# Substitutions in a nanobody against a Bacteroidota UBC core domain-containing protein

Target, a UBC core domain-containing protein from Bacteroidota: MSVAKSISLRKVNRELDACRDYAKKCGWLISDIDEPNQSFTVKMKSPIDNELFILKVVFEDYPEYPLILEFLDPDTGEEGTRKAYPNGRDSFFHKRNPPFICNPCSRKAYRTYSPKQGPHGDWSMTNWRDNPKTGSLTTICEILKVIYSRISNERYYNGGRME

Starting nanobody, numbered sequentially along the chain: QVQLVESGGGLVQAGGSLRLSCAASGFTVSDRVSAWYRQAPGKEREWVAAILSTDGKTRYADSVKGRFTISRDNAKNTVYLQMNSLKPEDTAVYYCNVLDNRRGYIPQQYWGQGTQVTVSA

Every structure and every effect on binding described here is computed rather than measured.

Trial 1. L52I/S53D alters the binder's CDR2, where L52 rests on target I48 and S53 hydrogen-bonds to target E154 through both backbone and side chain. The pair is predicted to be strongly deleterious. No reliable binding pose emerges, so the cause is uncertain, though an aspartate beside E154 could well be repelled.

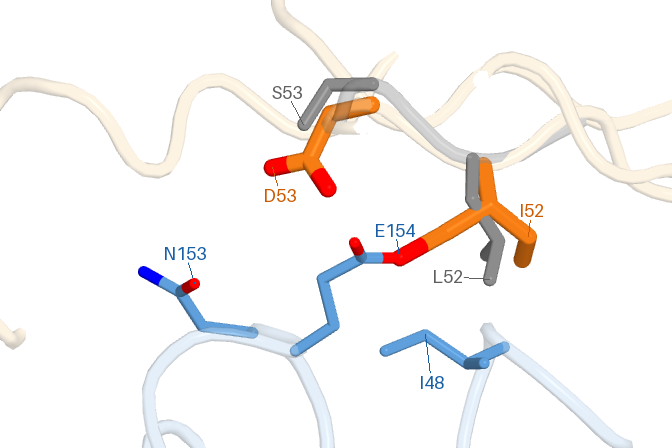
L52I/S53D beside target I48, N153 and E154, with old side chains gray, new ones orange and target residues blue. Dashes in these pictures mark polar contacts in a single prediction; some don't hold up in repeat predictions, and the text doesn't count them.

Trial 2. L52F/Y105N replaces the leucine on target I48 and a CDR3 tyrosine with no consistent contact. Predicted affinity is higher, and this becomes the working design. In a shifted pose, F52 covers target I48, E154, Y157, N158 and G159, while the N105 backbone hydrogen-bonds to target Y22. Binder K57 gains a hydrogen bond to the target N158 backbone, and binder R59 a salt bridge to target E51. The broad ring plausibly fits this surface better, but either substitution could be responsible.

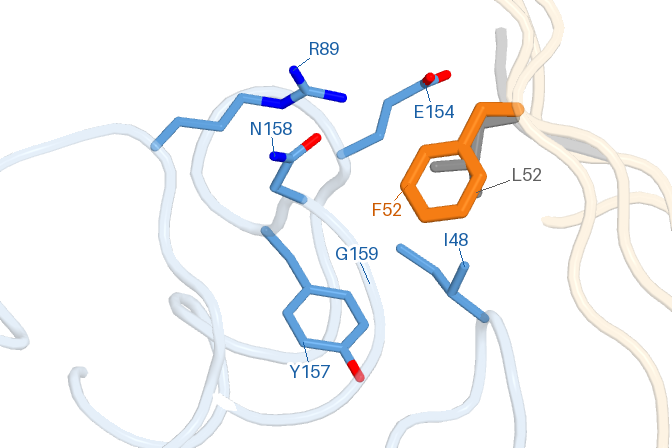
L52F among target I48, E154, Y157, N158 and G159, with the old binder overlaid on the new pose.

Trial 3. K57N/P107K changes the lysine bonded to the target N158 backbone and the CDR3 proline against target Y148. The result is a large predicted loss. N57 only grazes N158, and K107 finds no lasting partner. Asparagine is probably too short, and losing proline may also loosen the loop.

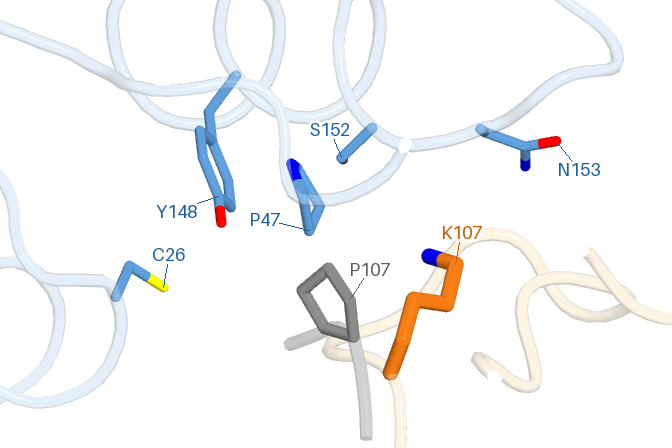
P107K near target P47, Y148 and S152.

Trial 4. F52L/S53Y removes the ring spanning target I48 to G159 and the serine hydroxyl bonded to target E154. Predicted affinity is lower. L52 reaches only I48 and E154, while Y53 leans on E154, keeping just its backbone bond. The pose shifts and the bonds recently gained by binder K57 and R59 disappear, suggesting that the ring supports them.

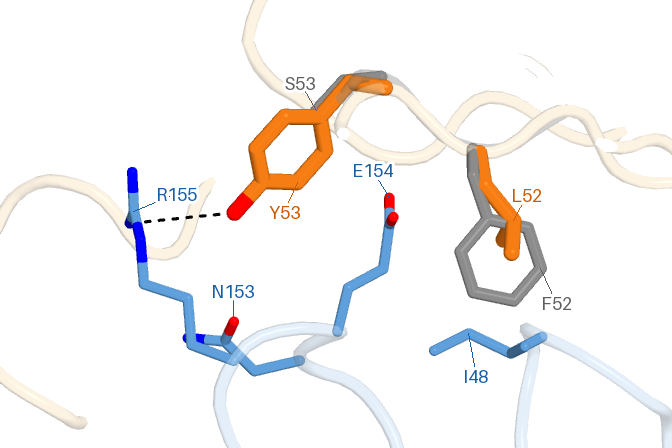
F52L/S53Y near target I48 and E154, with the old binder overlaid on the new pose.

Trial 5. S53V/K57T exchanges side chains that hydrogen-bond to target E154 and N158, respectively. This is expected to hurt considerably. V53 keeps its backbone bond and touches E154 but has no hydroxyl to offer, and T57 makes no stable contact. The missing polar bonds are the likely cost.

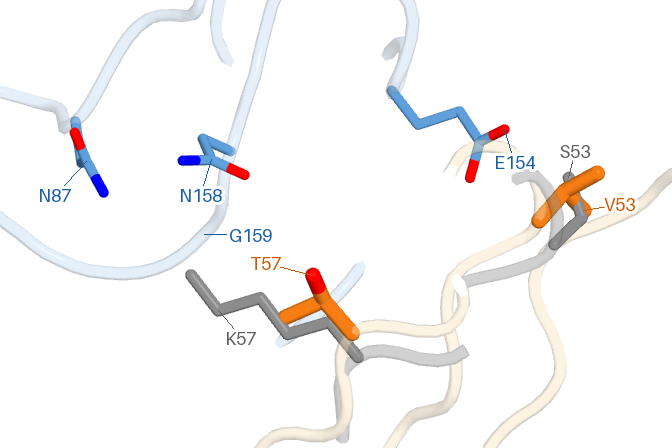
S53V/K57T with target E154, N158 and G159.

Trial 6. V33Y/D55E involves the CDR1 valine against target I48 and E154, and the CDR2 aspartate paired with target R89. It is predicted to destabilize the complex severely. The binder cannot be placed with confidence, leaving no contacts to interpret; tyrosine may simply overfill the valine's space.

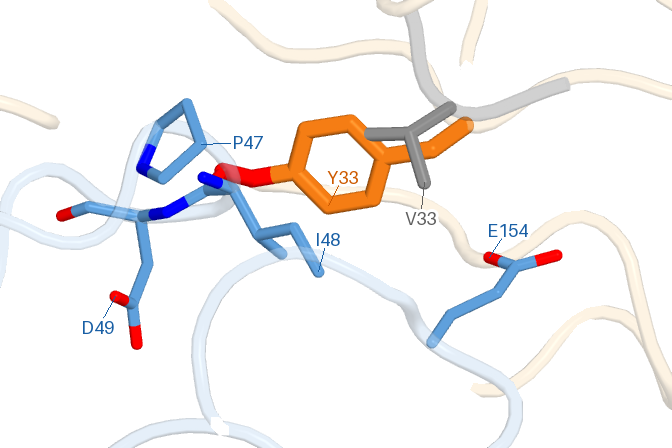
V33Y beside target P47, I48, D49 and E154.

Trial 7. S53R/I106E puts charges in place of the serine on target E154 and the CDR3 isoleucine on target Y22, K25 and C26. Predicted affinity is much lower. R53 forms a salt bridge with E154, and E106 forms one with K25 while leaving C26. These ion pairs perhaps fail to repay the cost of stripping water from the new charges.

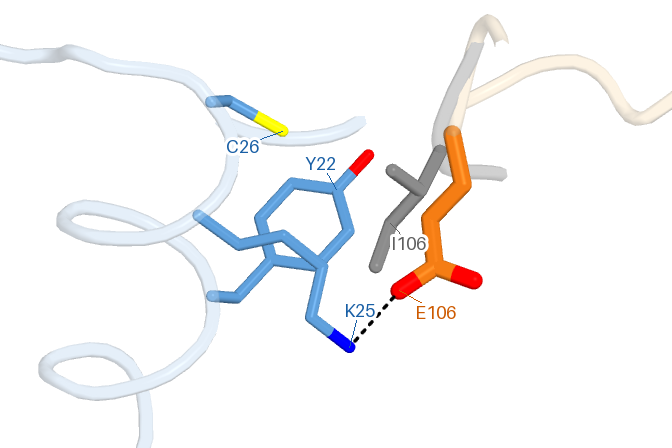
I106E beside target Y22, K25 and C26.

Trial 8. N101V/I106Y changes a CDR3 asparagine that touches target N153 and bonds to the target S152 backbone, plus the isoleucine on the target's Y22, K25 and C26 helix. The pair is predicted to be beneficial and joins the working design. V101 still touches N153, Y106 keeps the helix contacts and adds a hydrogen bond to K25, and binder P107 picks up target S152. Tyrosine's mix of packing and polarity may explain the gain, although V101 could contribute.

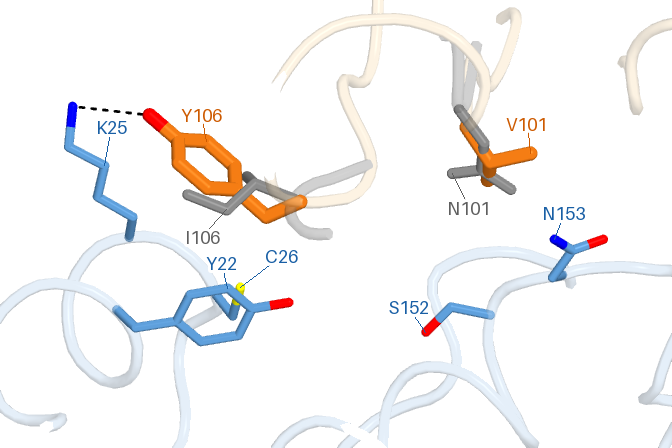
N101V/I106Y with target Y22, K25, C26, S152 and N153.

Trial 9. A35K/F52I replaces an alanine that scarcely reaches target I48 and the ring on target I48, E154 and N158. A large predicted loss follows. K35 bonds to the target P47 backbone, but I52 retains only E154, and binder T54 and K57 lose hydrogen bonds. Both reduced coverage and a charge beside nonpolar I48 could be costly.

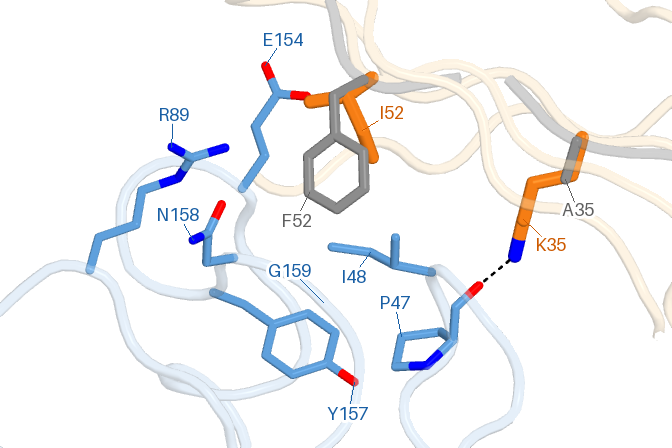
A35K/F52I with target P47, I48, E154 and N158.

Trial 10. L99H/P107F alters the CDR3 leucine on target P47 and I48 and the proline on target Y148 and S152. The combination is predicted to be highly deleterious. H99 bonds to the P47 backbone but leaves I48, and F107 trades Y148 for target N153. Binder Y106 loses packing on target K25 and C26, suggesting a displaced loop.

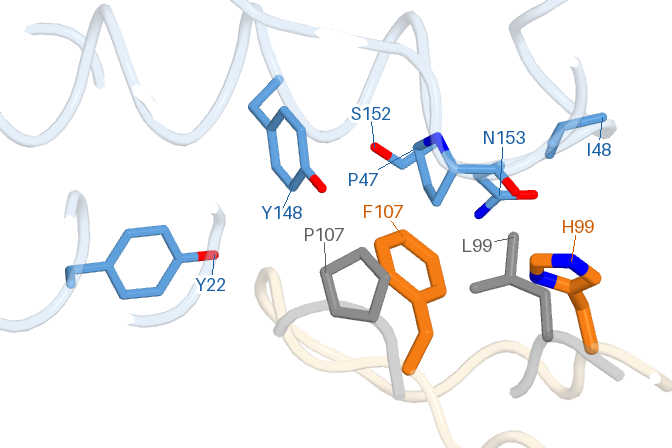
L99H/P107F with target P47, I48, Y148, S152 and N153.

Trial 11. L99F/Y106R swaps the leucine on target P47 and I48 and the tyrosine on target Y22, K25 and C26. Predicted affinity falls sharply. F99 keeps the leucine's partners, but R106 loses C26 and the K25 hydrogen bond, and binder P107 leaves target Y148. Arginine next to lysine is plausibly unfavorable, as may be extra bulk at 99.

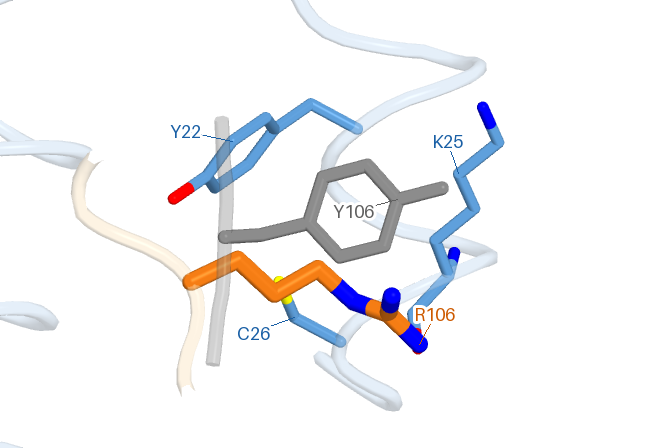
Y106R beside target Y22, K25 and C26.

Trial 12. L99Y/P107L again changes the leucine on target P47 and I48 and the proline on target Y148 and S152. It is expected to hurt badly. Y99 adds hydrogen bonds to the P47 and I48 backbone, while L107 moves from Y148 to P47 and binder Y106 loses target Y22. Disturbed loop packing seems to outweigh the added bonds.

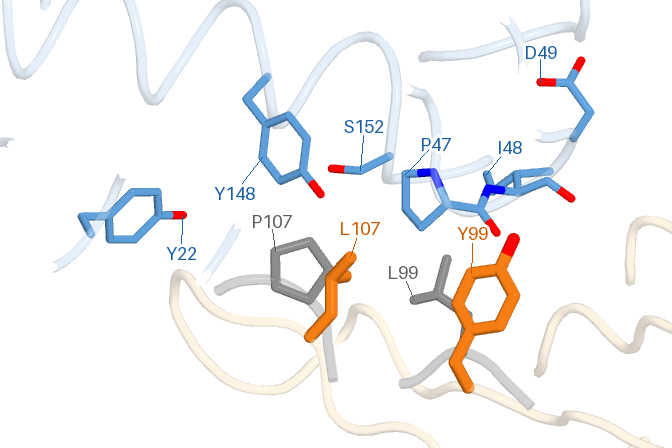
L99Y/P107L with target Y22, P47, I48, Y148 and S152.

Trial 13. F52Q/L99W replaces the ring on target I48, E154 and N158 and the leucine on target P47 and I48. The complex is predicted to be greatly destabilized. Q52 touches only I48, and W99 lies on P47 and target Y148. The pose shifts, breaking salt bridges to target R89 and E51, perhaps because the ring no longer seats CDR2.

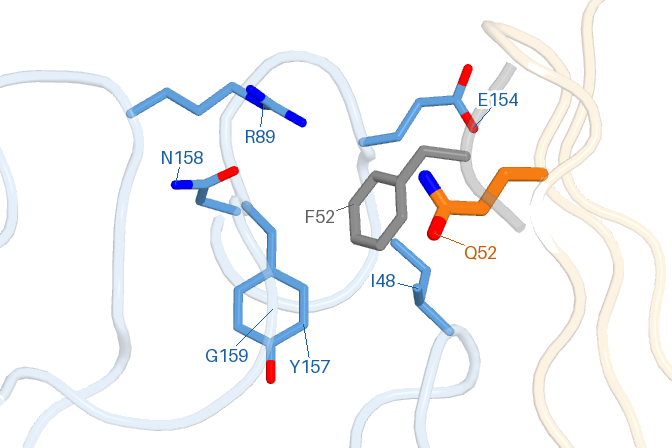
F52Q among target I48, R89, E154 and N158.

Trial 14. R32F/P107L changes a CDR1 arginine that just brushes target E154 and the proline on target Y148 and S152. The predicted loss is large. F32 has no regular partner, L107 again abandons Y148, and binder Y106 loses target Y22 and C26. The resemblance to trial 12 points toward P107L without isolating it.

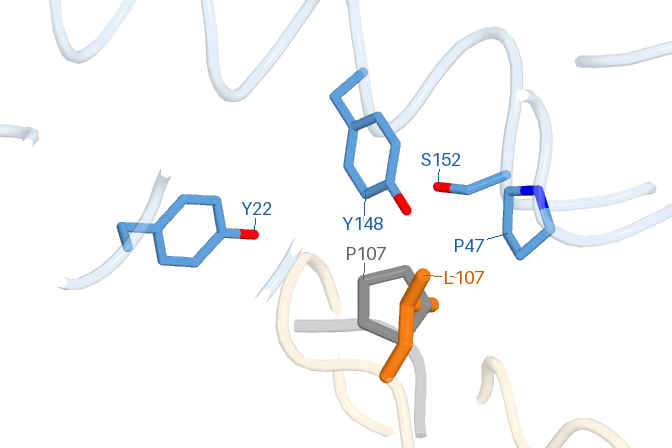
P107L near target Y22, P47, Y148 and S152.

Trial 15. D31L/L99Y replaces a CDR1 aspartate at the fringe of target E154 and the leucine on target P47 and I48. Predicted affinity is far lower. L31 makes no persistent contact, while Y99 keeps the leucine's partners and bonds to the backbone of target S152, which binder P107 no longer touches. Tyrosine may crowd the proline, though the contacts hardly explain so large an effect.

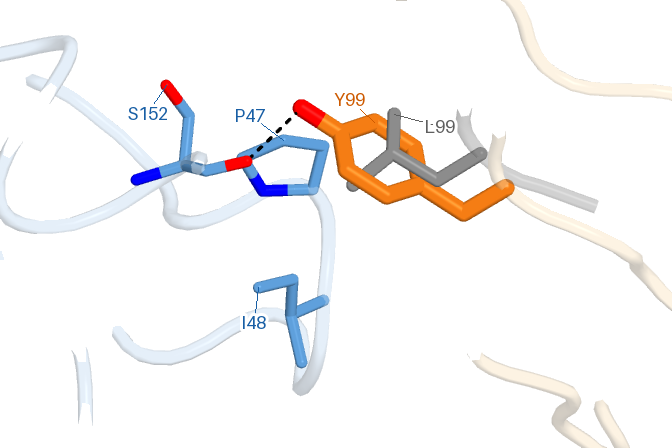
L99Y beside target P47, I48 and S152.

Trial 16. F52L/Y106I restores the starting residues in place of the rings on target I48, E154 and N158 and on the target K25 helix. This is predicted to be strongly deleterious. The pose shifts, L52 holds only I48, I106 touches target Y22 and K145, and binder D55 leaves target R89 to sit near the like-charged E154. Together, the rings appear to maintain the binding orientation.

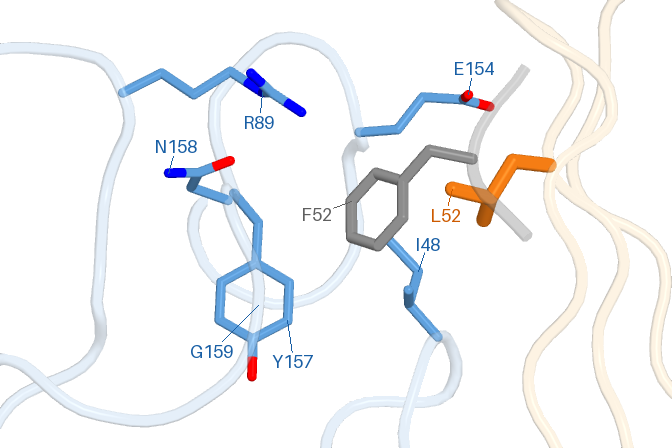
F52L among target I48, R89, E154 and N158.

Trial 17. S53T/P107L changes the serine bonded to target E154 and the proline on target Y148 and S152. It is expected to hurt substantially. T53 preserves the hydrogen bonds and L107 keeps the proline's partners, yet binder D55 loses target R89 and binder Y106 loses target Y22. The larger side chains may be nudging their neighbors out of place.

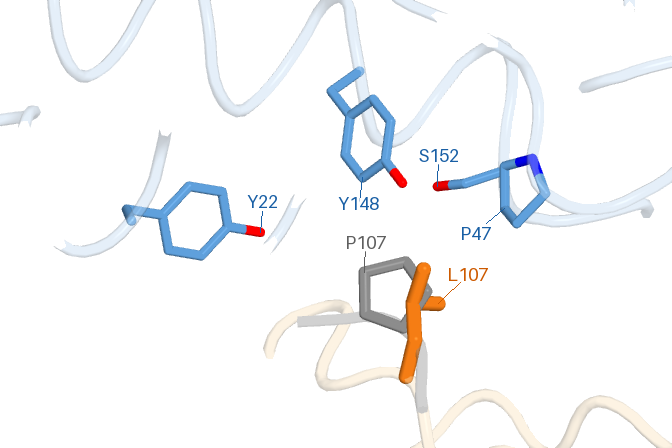
P107L with target Y22, P47, Y148 and S152.

The best design is that of trial 8, carrying L52F/N101V/Y105N/I106Y, with predicted affinity far above the start: QVQLVESGGGLVQAGGSLRLSCAASGFTVSDRVSAWYRQAPGKEREWVAAIFSTDGKTRYADSVKGRFTISRDNAKNTVYLQMNSLKPEDTAVYYCNVLDVRRGNYPQQYWGQGTQVTVSA

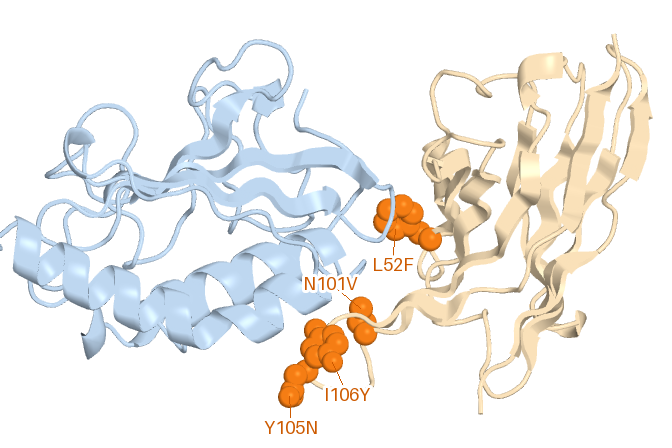
The final complex, with the target pale blue, the binder pale orange and side chains that differ from the start as orange spheres.

Against this target, the predictions favor an aromatic side chain in both CDR2 and CDR3: F52 across target I48, E154 and N158, and Y106 on the target helix bearing Y22, K25 and C26. Around F52 they favor small hydroxyl residues, S53 and T54, bonding to target E154. Charged residues complete that side, with binder D55 on target R89, K57 reaching target N158, and R59 on target D49 and E51.

Elsewhere the modelled preference is for compact nonpolar side chains: V33 on target I48, L99 on target P47 and I48, V101 on target N153, and P107 on target Y148 and S152. Binder N105 engages target Y22 through its backbone.

The predictions disfavor removing the ring at binder position 52, enlarging 33, 53 or 99, shortening 57, placing charge at 35 or 106, and replacing P107. Because substitutions come in pairs, each of these preferences is an inference. The recurring lesson is that a new hydrogen bond or salt bridge need not bring a predicted gain when the surrounding packing suffers.